# Reshaping a helical minibinder for a Bacillales cytosolic protein

The starting design is an 89-residue helical minibinder that lays its first helix across the β-strands of its target, a cytosolic protein from Bacillales.

Target sequence: MSIFRQLANRYKKQCETNEKHPDPELATRYYRTNTAQMMQTIEELFKADQNVNILSISKEHGEIAAEIKKDKSCFAIVTVVTVKPFETAVDINMSTEQSSPAGVHPILKREVLSIYEKINKRHDFLGSARNADK

Starting binder: GSSYRAAVLGLYITRLKALARAQPDDEEVARLYEEAKEEGERDLDRAIESALRRARERDRELFRDLADRPRPGESSLAEEVQEVIERAQ

Predicted complex (target, then binder):
Amino acid sequence: MSIFRQLANRYKKQCETNEKHPDPELATRYYRTNTAQMMQTIEELFKADQNVNILSISKEHGEIAAEIKKDKSCFAIVTVVTVKPFETAVDINMSTEQSSPAGVHPILKREVLSIYEKINKRHDFLGSARNADK
Amino acid sequence: GSSYRAAVLGLYITRLKALARAQPDDEEVARLYEEAKEEGERDLDRAIESALRRARERDRELFRDLADRPRPGESSLAEEVQEVIERAQ
Repeated sequence: MSIFRQLANRYKKQCETNEKHPDPELATRYYRTNTAQMMQTIEELFKADQNVNILSISKEHGEIAAEIKKDKSCFAIVTVVTVKPFETAVDINMSTEQSSPAGVHPILKREVLSIYEKINKRHDFLGSARNADK
Repeated sequence: GSSYRAAVLGLYITRLKALARAQPDDEEVARLYEEAKEEGERDLDRAIESALRRARERDRELFRDLADRPRPGESSLAEEVQEVIERAQ
């Protein structure tokens, strides 16, 4: 990857997790629980944080949308899908319209990881999705 | 004002990801997901405009489902996205 591409990646205004993410820290995470319990956990975590304003909760779609107002104003969408009994995937999409002189993407990634770390304290972490082979 | 512009793109990308997961053989959906994700990383305003256009043309059902769940006394995020789609006519 060229040095210019590495610098450009730091300025991306969206950070999402997915099953085949090249950054292993941003691979989809799996927990030993179900959708209802995980959705309740995320709602409780967000309500406990005065920097977070929940915008919508869709239990039918396993979605929680929230605005996170810290150093940057971010929009988060957390998606919860049970794929097997007691095996529930959690994905996070974090975005902002704001910029940072050193690039905003590391700030978005930090917010994503912060949510996962809080979930890890409440539920048994089973593992991350495997990255695609090279 | 523009507090929900990033939400439009985020919802569009999230719904495309869910659709791609449900229909893994649909190459068009997979392409739309990757395109929306890449555009959002490169140029947020342009990606929002593209998402609104595509939602009006092809993926209206994805956003319509969101509009049906407002909290009492508050407009839901889905309602705001739906209003923007309808005004883009």

Along that helix, the binder's Ala7, Leu11 and Thr14 cover the target's Phe75 and Ile77. Its Arg15, Lys17 and Arg21 form salt bridges with the target's Glu63, Glu16 and Asp91, respectively, while its second helix reaches the target's Lys12 and Glu16.

Every structure here, like every gain, loss or neutral result, is a computational estimate rather than a measurement. Each mutant is compared with the parent sequence, meaning the best design so far, and all replacements are in the binder.

## 1. L77R

The binder's Leu77 sits in a loop, grazing target Ala65. Is L77R favourable or unfavourable for binding? Neither; it is predicted to be about neutral, and the parent sequence stays. The binder shifts, and the arginine finds no lasting partner, suggesting that the original contact contributes little.

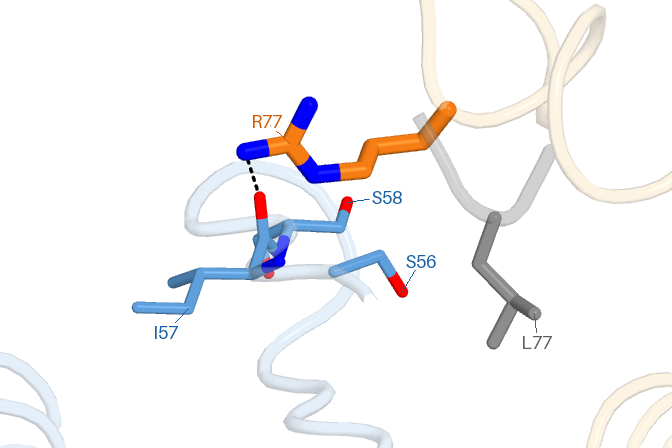
L77R near target Ser56, Ile57 and Ser58, with the old binder laid onto the new pose, the old side chain gray, the new one orange and target residues blue. In every panel, a dashed line is a polar contact in that particular model; the description keeps to bonds found in a majority of the models.

## 2. R15L, K37Y, E41D and R60P

The binder's Arg15, Lys37 and Glu41 pair with target Glu63, Glu16 and Lys12, while its Arg60, in helix 4, has no stable partner there. Is this mutant worth pursuing? No, it is predicted to bind worse, and it cannot be placed reliably. Disrupted salt bridges or a helix strained by proline could be responsible.

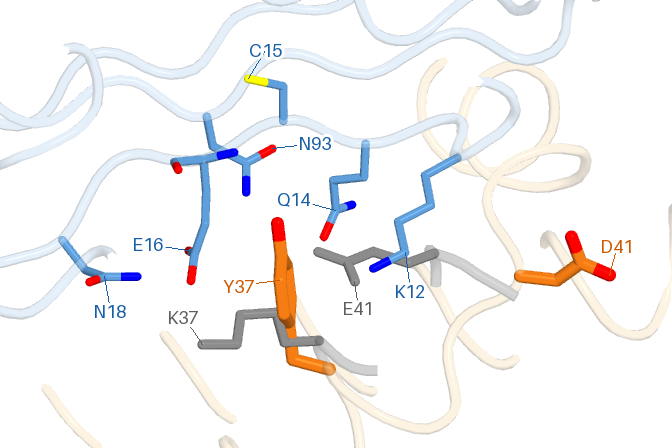
E41D and K37Y laid onto the parent's pose, near target Lys12, Gln14 and Glu16.

## 3. A6W, A7M, T14R and K37R

The binder's Ala6, Ala7, Thr14 and Lys37 rest against target Glu97, Phe75, Ile77 and Glu16, respectively. Do these replacements leave affinity intact? No, predicted affinity drops, and no convincing complex emerges. Larger side chains may crowd the interface, though no single replacement can be blamed.

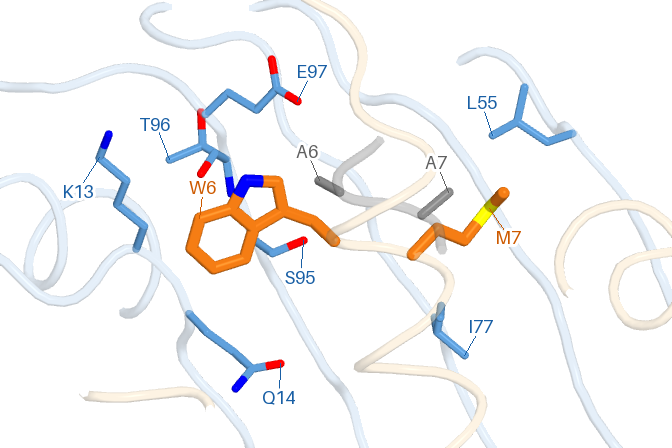
A6W and A7M among target residues including Leu55, Ile77 and Glu97.

## 4. K17S

Besides pairing with target Glu16, the binder's Lys17 hydrogen-bonds to the backbone of target Thr17. Does K17S help or hurt? It is predicted to hurt binding, leaving the pose uncertain. Serine is uncharged and probably too short to reach either partner.

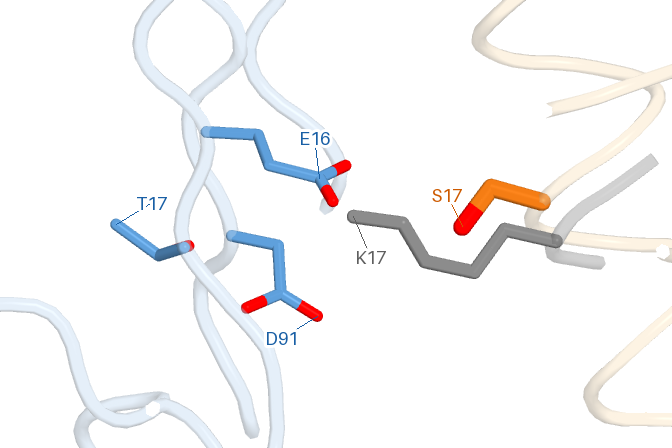
K17S with target Glu16, Thr17 and Asp91.

## 5. I13Y

Ile13, in the binder's first helix, only brushes target Gln14, Glu16 and Asn93. Is I13Y worth taking further? No, modelled binding is weaker, with no dependable pose. Such light contacts explain little, although an aromatic ring may not fit here.

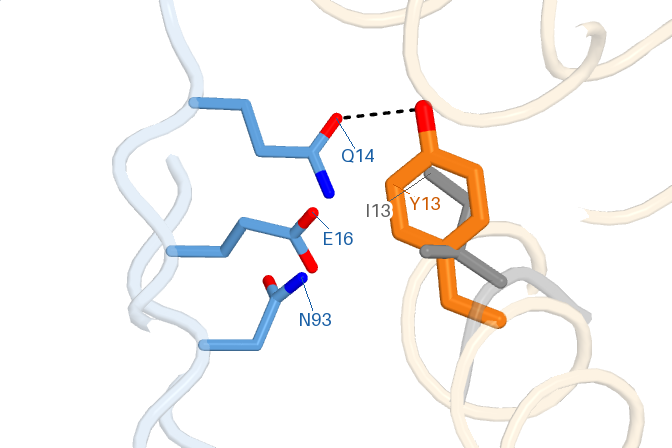
I13Y beside target Gln14, Glu16 and Asn93.

## 6. S2R, R15D, K17G and E41D

The binder's Ser2 skims target Glu97, while its Arg15, Lys17 and Glu41 all make salt bridges. Does affinity survive these replacements? No, it is computed to fall, and the binder's placement is unclear. Aspartate at position 15 may repel target Glu63, and glycine removes the lysine's charge while possibly loosening the helix.

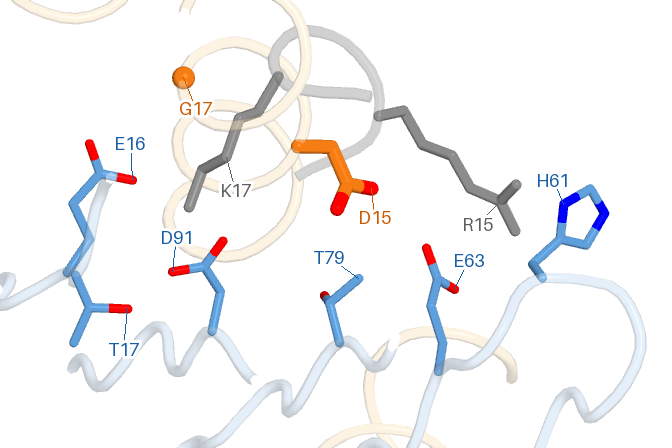
R15D and K17G laid onto the parent's pose, near target Glu16, His61 and Glu63.

## 7. Q82R

Gln82, in the binder's fifth helix, makes no persistent target contact. Is Q82R favourable or unfavourable? Favourable, by prediction, and this mutant becomes the parent sequence. The arginine has no steady partner either, but binder Thr14 now meets target Thr79, so the benefit may be indirect.

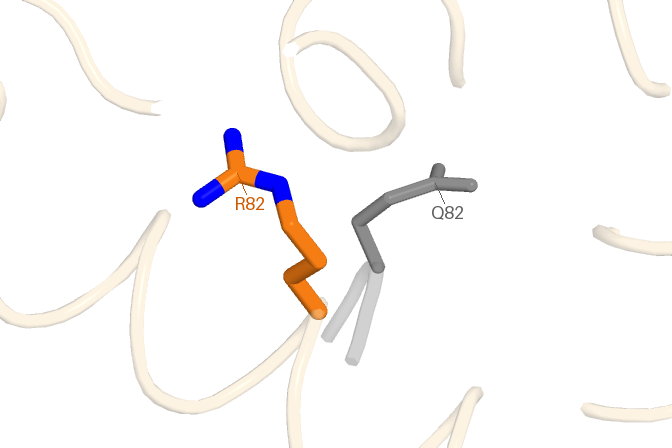
Q82R, with no target residue close enough to draw.

## 8. E79P

The binder's Glu79, also in helix 5, does not engage the target consistently. Is E79P worth pursuing? No, it is expected to bind worse, and no reliable pose appears. Proline restricts the backbone, which may be awkward in this particular sequence; the contacts offer no explanation.

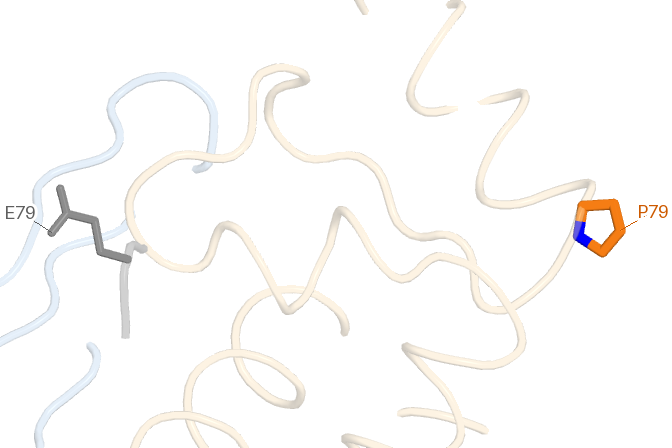
E79P laid onto the parent's pose, with no target residue near enough to show.

## 9. R15Y

The binder's Arg15 lies against target His61 and pairs with target Glu63. Does R15Y preserve affinity? No, predicted affinity drops, and the binding arrangement is unresolved. Tyrosine could lie against a histidine but cannot form the salt bridge, suggesting that the charge matters.

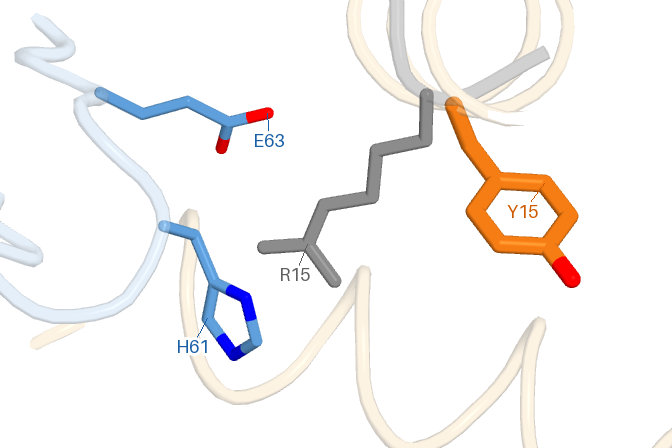
R15Y with target His61 and Glu63.

## 10. Y12L, E57R, E79P and E86R

The binder's Tyr12 in helix 1, Glu57 in helix 3, and Glu79 and Glu86 in helix 5 all lack stable target contacts. Is replacing them together favourable or unfavourable? Strongly favourable in the prediction, and all four replacements join the parent sequence.

None of the new residues holds the target, but the binder moves. Its Ala6 gains backbone hydrogen bonds to target Gln14 and Ser95 and settles against target Thr96. Its Tyr4, Thr14 and Arg15 lose their packing with target Leu55, Thr79 and His61, respectively.

A less negative binder may suit this acid-rich site, though no replacement can be credited individually. E79P, unfavourable alone, is evidently compatible with a gain in this company.

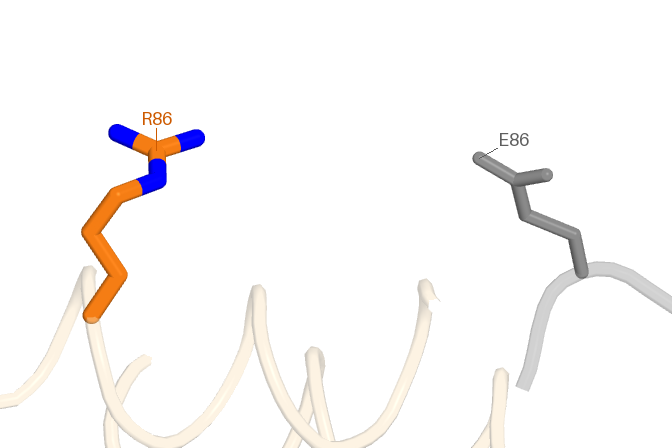
E86R, with the old binder laid onto the new pose and no target residue within drawing range.

## 11. L9R, L11F, K37A and I85R

The binder's Leu9 touches target Gln14, its Leu11 covers target Phe75 and Ile77, its Lys37 pairs with target Glu16, and its Ile85 grazes target Ser56. Is this mutant worth pursuing? No, predicted binding is far worse, with no trustworthy pose. Losing a salt bridge while disturbing nonpolar packing is a plausible cause.

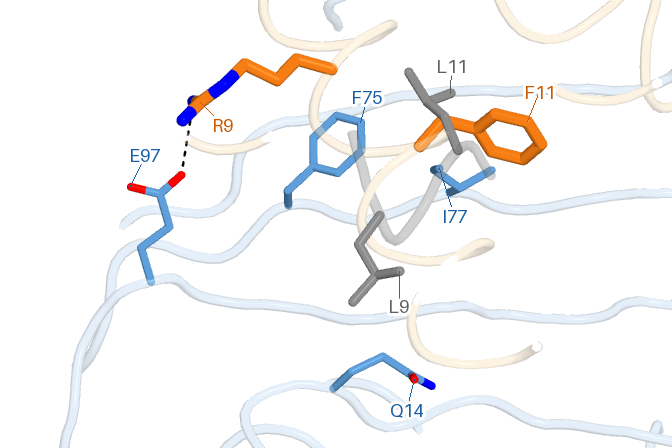
L11F and L9R with target Gln14, Phe75, Ile77 and Glu97.

## 12. L11F

Here only the binder's Leu11 changes, over target Phe75 and Ile77. Does L11F leave affinity intact? No, computed affinity falls sharply. Phenylalanine keeps those partners and also touches target Glu63, but the pose shifts. Binder Arg15 regains target His61, while backbone hydrogen bonds disappear from binder Arg5 to target Glu97 and from binder Ala6 to target Gln14 and Ser95.

The ring probably pushes the helix out of position. This replacement alone could account for much of the previous mutant's loss.

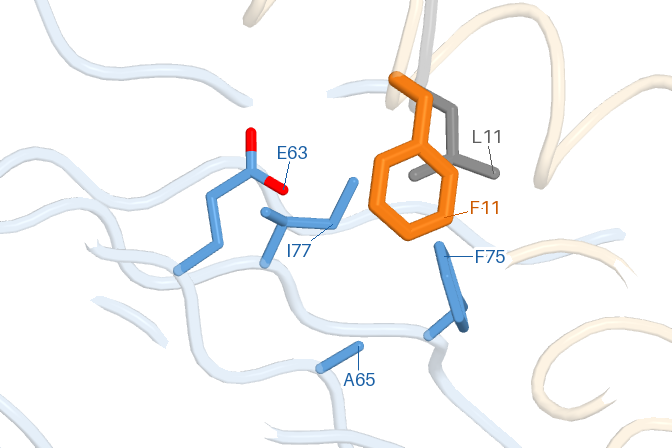
L11F with target Glu63, Ala65, Phe75 and Ile77.

## 13. A7R

The binder's small Ala7 nestles against target Phe75. Is A7R favourable or unfavourable? It is predicted to be unfavourable. Arginine still touches that ring, and the shifted binder brings its Ser3 against target Glu97 and its Arg15 against target His61. However, the same backbone hydrogen bonds vanish as with L11F, again suggesting that bulk displaces the helix.

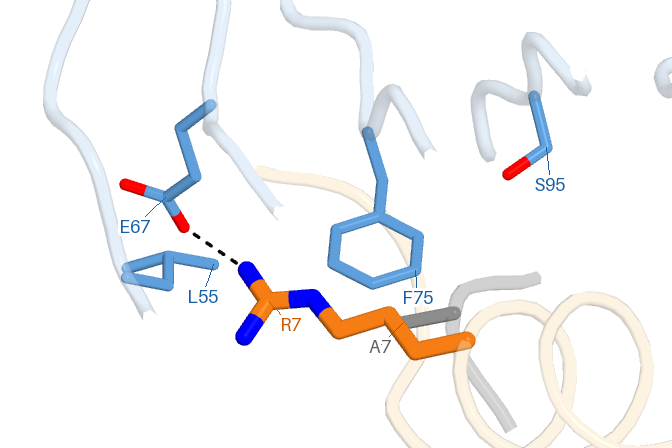
A7R with target Leu55, Glu67, Phe75 and Ser95.

## 14. A51V

Ala51, in the binder's third helix, has no regular contact with the target. Is A51V worth pursuing? Yes, it is predicted to bind far better, and the mutant becomes the parent sequence.

Valine also stays off the interface, yet the pose changes. Binder Tyr4 now lies against target Leu55 and Glu67, hydrogen-bonding to the latter, while binder Ala6 gives up its links to target Gln14, Ser95 and Thr96. Altered packing within the binder may be the cause. Those Ala6 bonds seem dispensable when other contacts compensate.

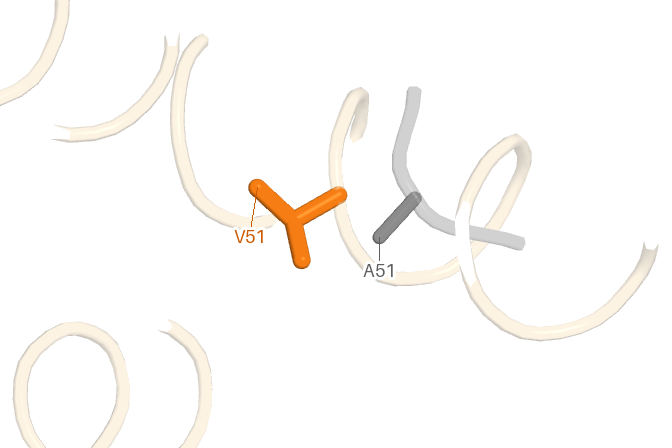
A51V, with the old binder laid onto the new pose and no target residue close enough to appear.

## 15. L44N

Leu44, in the binder's third helix, leans on target Glu97. Does affinity hold up under L44N? No, modelled affinity drops steeply. Asparagine loses the contact, and the binder shifts, taking its Tyr4 away from target Leu55 and Glu67. Leucine's nonpolar bulk probably braces this end of the interface in a way a polar amide cannot.

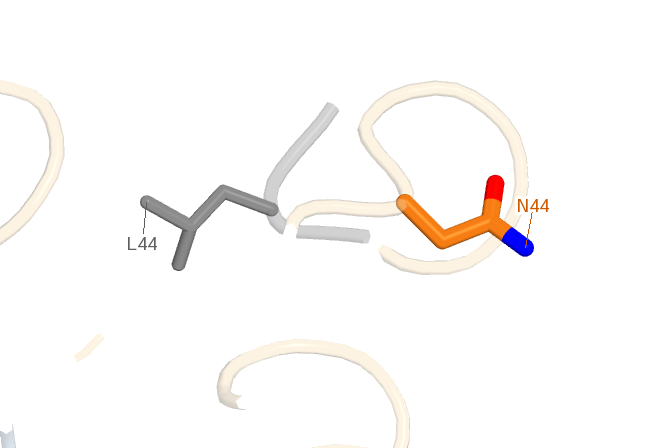
L44N, with the old binder laid onto the new pose and no target residue near enough to draw.

## 16. L62V

Leu62, in the binder's fourth helix, just reaches target His61. Is L62V favourable or unfavourable? Neither; predicted binding is about the same, so the parent sequence stays. Valine keeps that faint contact, and binder Leu77 loses its packing with target Ser56, apparently at little cost.

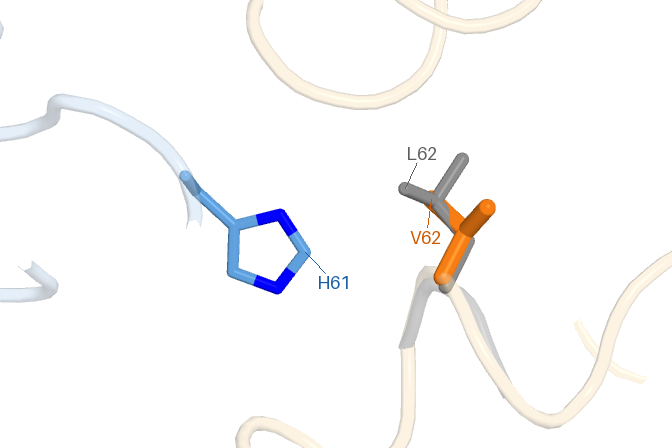
L62V beside target His61.

## What this target wants from a binder

The best design carries Y12L, A51V, E57R, E79P, Q82R and E86R. It is predicted to bind far better than the start, with a confidently modelled interface.

Final binder: GSSYRAAVLGLLITRLKALARAQPDDEEVARLYEEAKEEGERDLDRAIESVLRRARRRDRELFRDLADRPRPGESSLAPEVREVIRRAQ

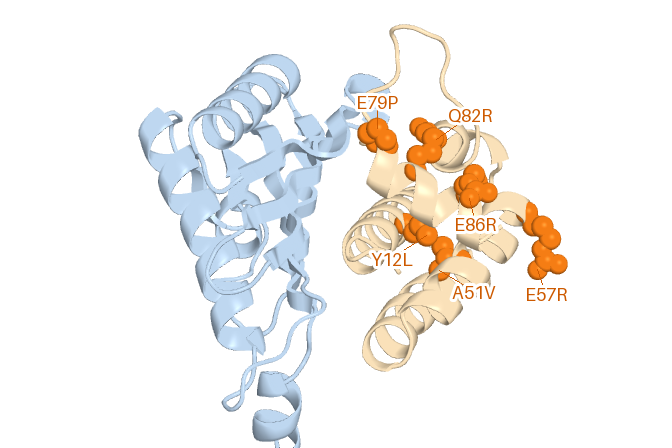
The final complex, with the target pale blue, the binder pale orange and side chains that differ from the start as orange spheres.

None of the retained replacements steadily touches the target, so the gains seem to come from supporting the existing binding face. On that face, the predictions favour a small Ala7 against target Phe75, with an aliphatic Leu11 and a compact Thr14 against target Ile77. They also favour long, positive side chains: Arg15 for target Glu63, and Lys17 for target Glu16 and Asp91. The binder's Arg21 and Lys37 add salt bridges, though neither is tested alone.

Around this centre, the preferred model has the binder's Ala6 and nonpolar Leu44 against target Glu97, its Tyr4 hydrogen-bonded to target Glu67, and its Glu41 bonded to target Lys13 and Gln14. Binder residues 76 to 78 run along the target strand from Leu55 to Ile57.

The predictions argue against extra bulk at binder positions 7, 11 and 13, losing the positive charge at 15 or 17, and a small polar residue at 44. They favour keeping those side chains and exploring positions away from the interface.